# Mutating a minibinder against a Calx-beta domain-containing protein

An arginine on a β-strand stands out at this site on the target, a Calx-beta domain-containing protein. Its side chain, like any arginine's, combines a positively charged tip with a hydrocarbon stem.

Target sequence: MADLWSIISANYKTVGLTVPSNTPYVPVEPTLYEGNWTGKYPDNKTFKITISNVTGFRAKVQYQSGGTNKFQEVLIKDNSFRIGDTKFTLTALGKAQIKNVVTDPSSGQTYLDQAYASRSS

The starting binder, 63 residues in three helices: SSEEEELDEDLLEAAFDAMEEIVEQGGSKEDLLKIYRKYVPKVSEKNREKFYQAYVKKLEELA

Predicted starting complex, target first:
């Protein structure tokens, strides 16, 4: 593929899509995030997100829903982080919004699934 | 539609999050290209050029 950096100097146009904020990574307060977070998607499937070892802007996160179990280190920015295709956004003390990008394997269609999480402990 | 546009904007946000993580961790230009290749097929056909232009702007900003 042609070097994408060399393409940057090509014609710039006003983009119709909203461009996300470019804020720096900064340390977060661990007590805002650490704990067990639970909720349900619109189809009543439950999920659990366990956040631990928050240090600086990094954390260890486990995501569990149905048969899916993911564990990874994440970077926290703008009160949010991603674990796989799932975005966690802190909205208030002990409250979070969850956005999950889902690709339907039978149709190939991609859609956005949304939920809310509460910290239970 | 507004639902399709909202999805395309969330796909762009996911790509930007991945690009920022790559840069923070000292990743390569090839890692950044892989992110583009992952997300562009998921974007609606009508918005792929807009997605490309937004991605290029983000690359320049991160440079």
């Amino acid at each position: 593929m042609a070097d994408l950096w060399s393409i940057i100097s090509a014609n710039y146009k006003t983009v119709g899509l909203t461009v996300p904020s470019n804020t720096p990574y900064v340390p977060v307060e661990p007590t805002l995030y650490e704990g067990n977070w639970t909720g349900k998607y619109p189809d009543n499937k439950t999920f659990k997100i366990t956040i631990s070892n928050v240090t600086g802007f990094r954390a260890k996160v486990q995501y569990q829903s149905g048969g899916t179990n993911k564990f990874q280190e994440v970077l926290i920015k703008d009160n949010s982080f991603r674990i796989g295709d799932t975005k966690f956004t802190l909205t208030a003390l002990g409250k979070a919004q969850i956005k999950n990008v889902v690709t339907d394997p039978s149709s190939g269609q991609t859609y956005l699934d949304q939920a809310y999480a509460s910290r239970s402990s | 539609s507004s639902e399709e546009e909202e999805l395309d904007e969330d796909l762009l946000e996911a790509a930007f999050d991945a690009m920022e993580e790559i840069v923070e961790q000292g990743g390569s230009k090839e890692d950044l290209l892989k992110i583009y290749r992952k997300y562009v097929p998921k974007v609606s056909e009508k918005n792929r050029e807009k997605f490309y232009q937004a991605y290029v702007k983000k690359l320049e900003e991160l440079a």

All structures and outcomes here are computed, and none is confirmed by experiment. Each design mutates the incumbent, the best binder so far, and is compared with it.

## 1. L7N

What happens when L7N puts a polar amide in helix 1?

The calculation disfavors it. Neither version is placed reliably on the target, so contacts cannot explain the result. The starting binder remains the incumbent.

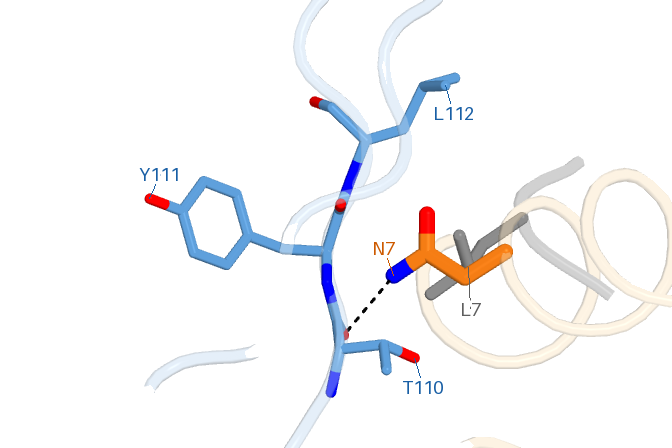
L7N with target Thr110, Tyr111 and Leu112; close-ups show the old side chain in gray, the new in orange and target residues in blue. Only one of the repeated predictions is pictured each time, with dashes for its possible hydrogen bonds; only those that persist from model to model count as bonds in the text.

## 2. E9D + E24Q

How does helix 1 respond to E9D + E24Q, which shortens one acid and neutralizes another?

The pair is predicted to be deleterious. The binding geometry is still uncertain, so there are no contacts to interpret.

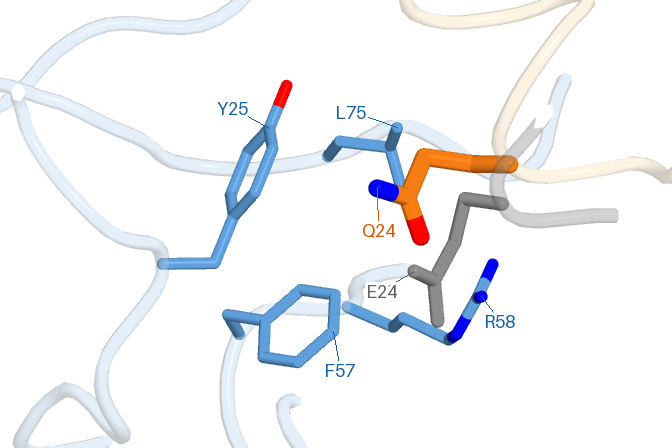
E24Q with target Tyr25, Phe57, Arg58 and Leu75.

## 3. A14L + L59V

What follows from A14L + L59V, a larger side chain in helix 1 and a smaller one in helix 3?

Predicted affinity rises sharply, and both mutations are carried forward. A well-defined complex appears, with binder Leu14 nestled against target Arg82, Asp85 and Val101. Leucine plausibly suits the nonpolar surface offered by the valine and the arginine's stem. Binder Val59 makes no consistent contact, so A14L is the likelier cause, although it is not tested alone.

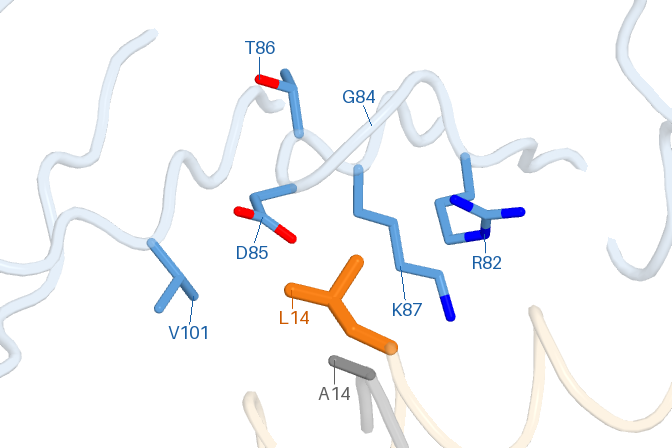
A14L with target Arg82, Asp85, Lys87 and Val101.

## 4. E5S + K42H

How does E5S + K42H, which replaces charged residues in helices 1 and 2, compare?

It is predicted to diminish binding. Binder position 5 has no lasting contact either way. Binder Lys42 hydrogen-bonds to target Thr103, whereas histidine lies against target Thr103 and Thr110 and bonds to the latter. The binder shifts, perhaps because the shorter, stiffer side chain needs a different geometry.

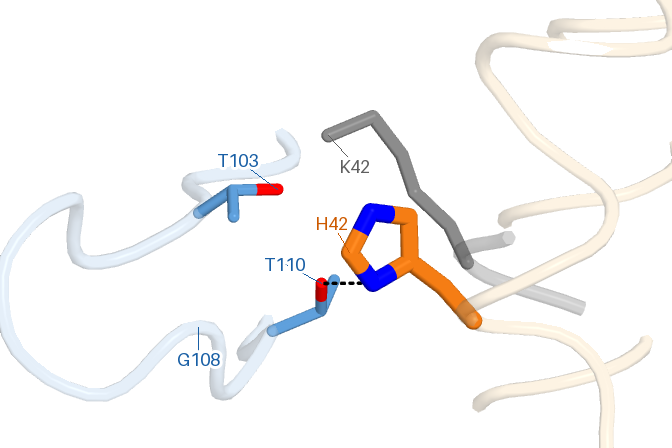
K42H with target Thr103, Gly108 and Thr110.

## 5. Q25D + E61Q

What if Q25D + E61Q adds a negative charge to helix 1 and removes one from helix 3?

The calculation favors this design, which becomes the incumbent. Binder Gln25 rests on target Leu75, while its aspartate replacement forms a salt bridge with target Arg58. Binder position 61, previously disengaged, now hydrogen-bonds to the backbone of target Pro20 and meets target Asn22. Either polar pairing could explain the gain. Elsewhere, binder Glu6 reaches target Leu112, and binder Lys50 leaves target Leu17.

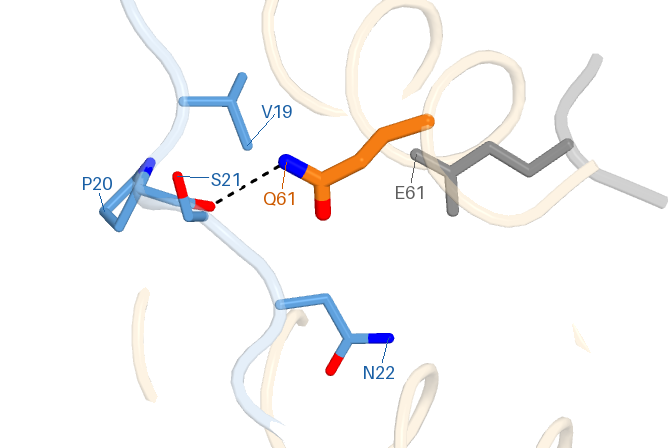
E61Q with target Pro20 and Asn22, the old binder superimposed on the new pose.

## 6. K58I + E60F

What does K58I + E60F do by making two charged positions in helix 3 hydrophobic?

Predicted affinity falls. Binder position 58 trades packing against target Val19 for a glancing contact with target Ile8, and position 60 loses its faint touch on target Tyr12. The binder moves, gaining some contacts but losing others, including the hydrogen bond to target Pro20. Neither new side chain appears to find much surface to bury against.

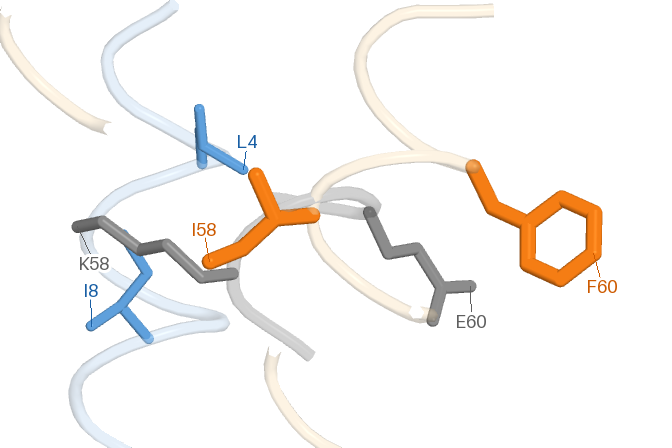
K58I + E60F with target Leu4 and Ile8, the old binder superimposed on the new pose.

## 7. E13W + E49S

How does E13W + E49S fare, with tryptophan in helix 1 and serine in helix 3?

It is disfavored by the calculation. Binder Trp13 spreads over target Ser80, Phe81, Arg82 and Lys87 but cannot keep the glutamate's salt bridge to that lysine. In the shifted complex, binder Asp17 also switches from target Lys87 to Arg82. Binder position 49 stays outside the interface. Broader packing apparently fails to offset the rearranged charge pairs.

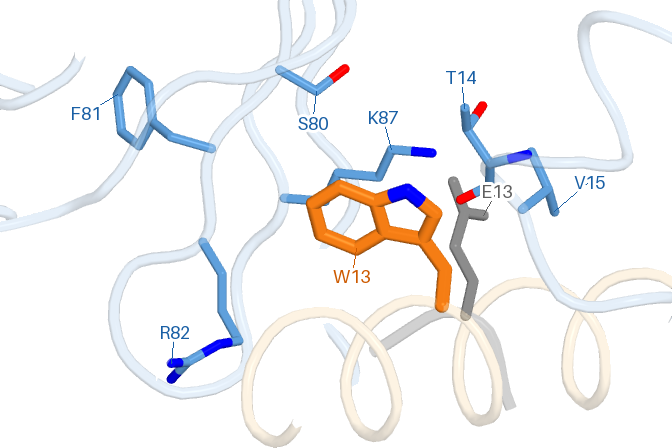
E13W with target Ser80, Phe81, Arg82 and Lys87.

## 8. A18L

What comes of enlarging another helix 1 alanine through A18L?

The mutation is predicted to be strongly deleterious. Binder Ala18 sits against target Arg82, while leucine holds no stable contact. The binder is displaced, and its Glu6, Leu7 and Asp10 all lose packing. This single mutation suggests that the helix lies too close to the arginine to accommodate extra bulk here.

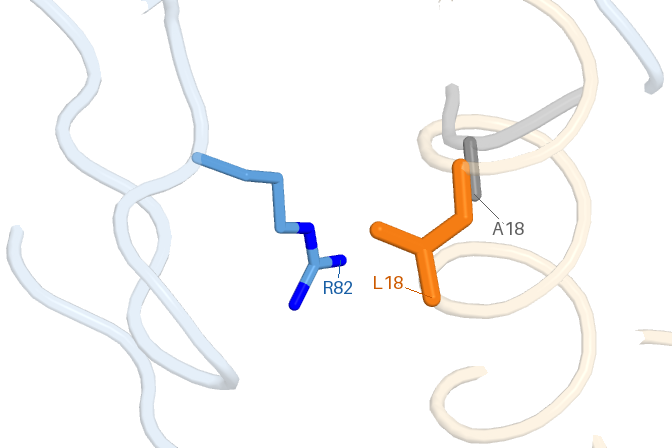
A18L with target Arg82.

## 9. L14Y + D25S

What is the effect of L14Y + D25S, two hydroxyl-bearing side chains in helix 1?

Predicted affinity falls steeply, and the binder no longer has a reliable placement. Tyrosine may be too large for the space beside target Arg82 and Val101, and serine cannot form a salt bridge with target Arg58. Either could be responsible.

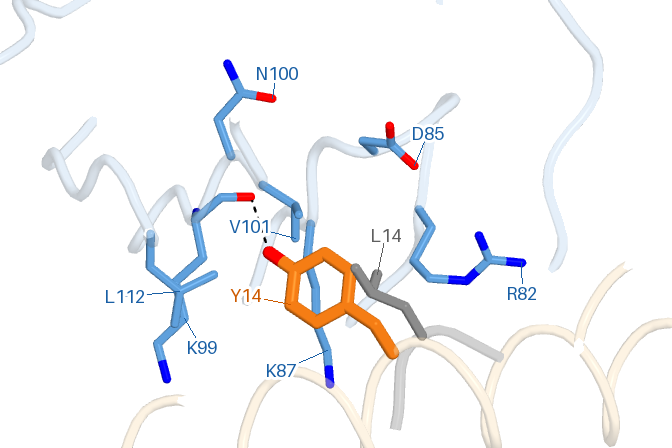
L14Y with target Arg82, Asp85, Lys99 and Val101.

## 10. E21L + D25W

What if E21L + D25W exchanges two helix 1 acids for hydrophobic residues?

The calculation heavily disfavors the pair and finds no dependable complex. In the incumbent, binder Glu21 leans on target Leu75 and pairs with target Arg82, while binder Asp25 pairs with target Arg58. Leaving both arginines without these partners is a likely cost, as is tryptophan's bulk.

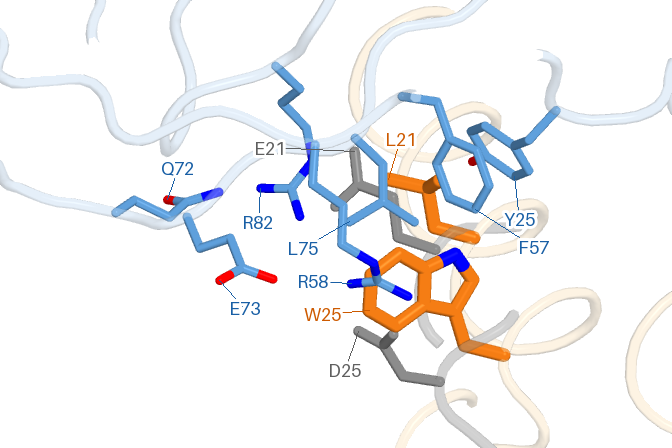
E21L + D25W with target Arg58, Leu75 and Arg82, the variant superimposed on the earlier design's pose.

## 11. E6A

Does E6A, near the start of helix 1, make a difference?

It is predicted to diminish binding. Binder Glu6 touches target Leu112 and hydrogen-bonds to target Gln114, and alanine does neither. The binder shifts, loosening even its distant Gln61 and Leu62, so the glutamate may help steady this incumbent's orientation.

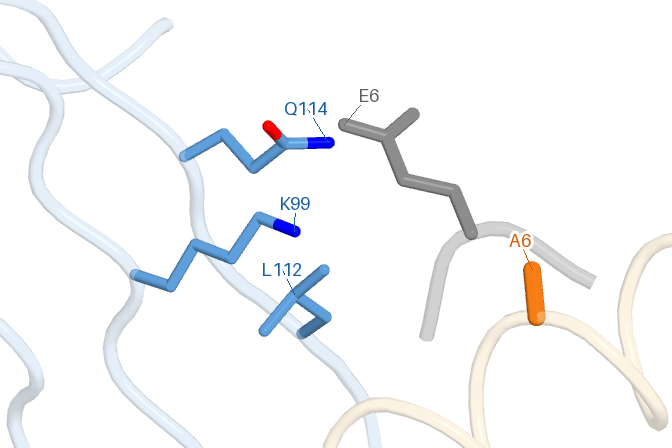
E6A with target Lys99, Leu112 and Gln114.

## 12. K42V + A54Y

Where does K42V + A54Y lead, shortening a side chain in helix 2 and enlarging one in helix 3?

Predicted affinity drops markedly. Binder Val42 retains contact with target Thr110 but loses the hydrogen bond to target Thr103. Binder Ala54 grazes target Leu17 and Val19, whereas tyrosine finds no regular partner in the shifted complex. The lost bond, the added bulk or both may be at fault.

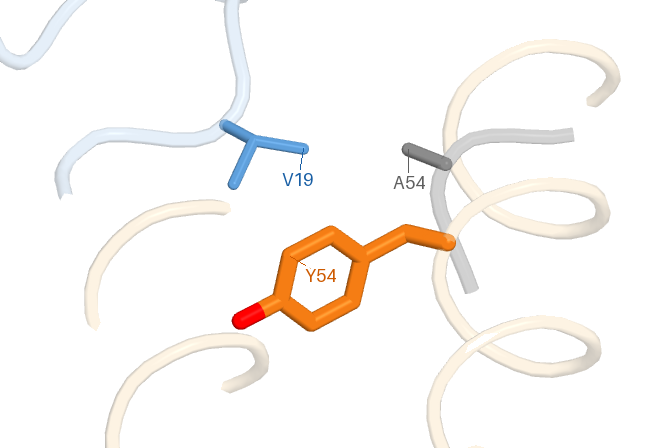
A54Y with target Val19, the old binder superimposed on the new pose.

## 13. L14H + K57M

How does L14H + K57M compare, with a polar ring in helix 1 and one charge fewer in helix 3?

It is strongly disfavored by the calculation. Binder His14 keeps leucine's neighbors and even hydrogen-bonds to target Arg82. However, binder position 57 leaves target Tyr12, Leu17 and Val19 for Ile8, and the start of helix 1 loses packing as the binder moves. A new hydrogen bond need not improve the whole interface.

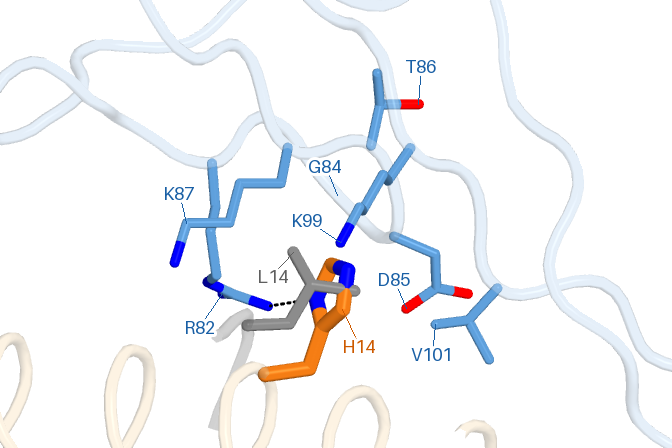
L14H with target Arg82, Asp85, Thr86 and Val101.

## 14. V43A

What does V43A do in a binder loop?

It is predicted to be deleterious. Neither side chain consistently meets the target, although binder Glu6 slips off target Leu112. The contacts offer no clear explanation.

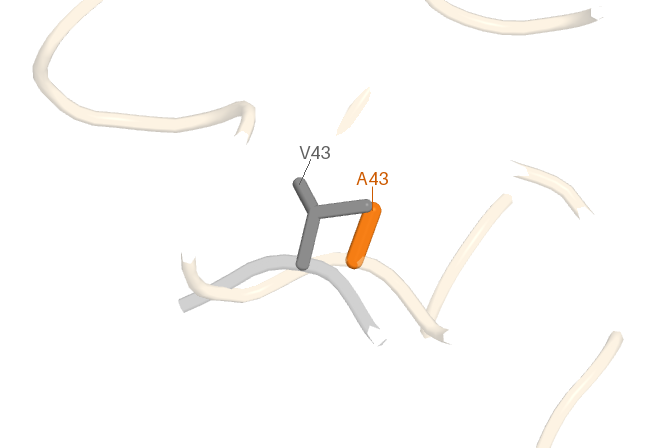
V43A, with no target residue near enough to draw.

## 15. D10A

What happens when D10A removes an acid from helix 1?

The mutation is predicted to boost binding and is carried forward. Binder Asp10 touches target Lys99 and Leu112 and forms a salt bridge with the lysine; alanine keeps only the leucine contact, which binder Glu6 loses. Binder Glu13 leaves target Lys87 and now pairs with Lys99. The aspartate may be dispensable because a neighboring acid can take over its partner, and alanine also tends to stabilize helices.

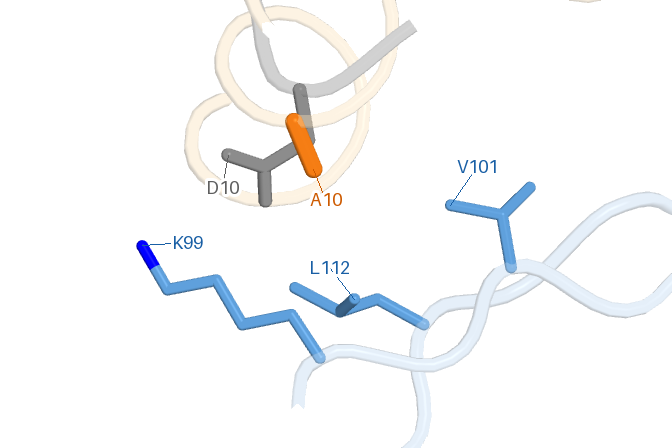
D10A with target Lys99, Val101 and Leu112.

## 16. L14D + K57V

What results from L14D + K57V, an acid in helix 1 and a short branched residue in helix 3?

It is predicted to diminish binding greatly. Binder Asp14 only brushes the surface that leucine covers, and may be repelled by target Asp85. Binder Val57 gives up lysine's hydrogen bond to target Tyr12 and the surrounding packing, landing on target Leu4, Trp5 and Ile8 as the binder shifts. The two effects cannot be separated.

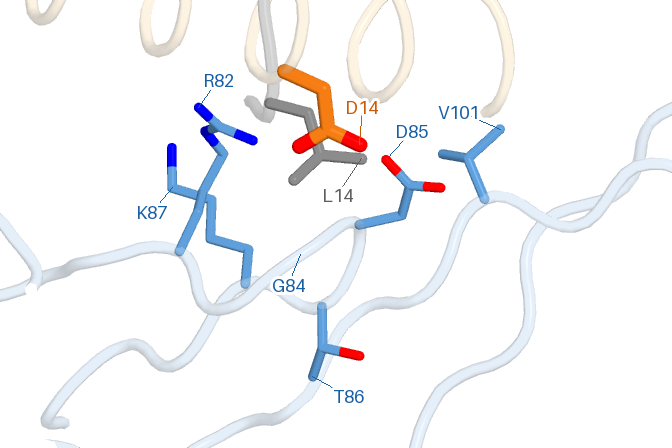
L14D with target Arg82, Asp85, Lys87 and Val101.

## What the predictions favor

Design 15 is the best overall, carrying D10A + A14L + Q25D + L59V + E61Q. The calculation strongly favors it over the start and models its interface with confidence.

Its sequence: SSEEEELDEALLELAFDAMEEIVEDGGSKEDLLKIYRKYVPKVSEKNREKFYQAYVKKVEQLA

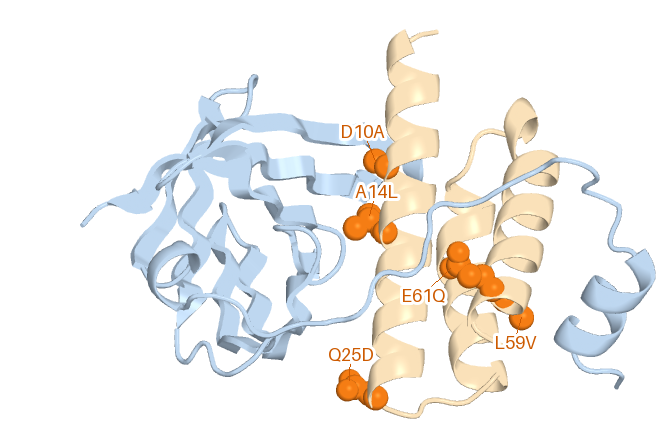
The final complex, with the target pale blue, the binder pale orange and side chains that differ from the start as orange spheres.

Along binder helix 1, the predictions favor nonpolar residues of the right size: Leu14 against target Arg82 and Val101, a small Ala18 against that arginine, and Ala10 against target Leu112. Around them, binder Glu13, Asp17, Glu20, Glu21 and Asp25 pair with target Lys99, Lys87, Lys77, Arg82 and Arg58, respectively.

On the other helices, the favored design uses long hydrogen-bond donors: binder Lys42, Lys57 and Gln61 reach target Thr103, Tyr12 and the Pro20 backbone, respectively. Many of these preferences rest on paired mutations or on modelled contacts alone.

The predictions argue against bulk at binder position 18 and against trimming binder Glu6 or Val43 to alanine. With less certainty about each mutation's share, they also discourage rings or an acid at binder position 14, and hydrophobic replacements for the acids at 13, 21 and 25 or the lysines at 42 and 57.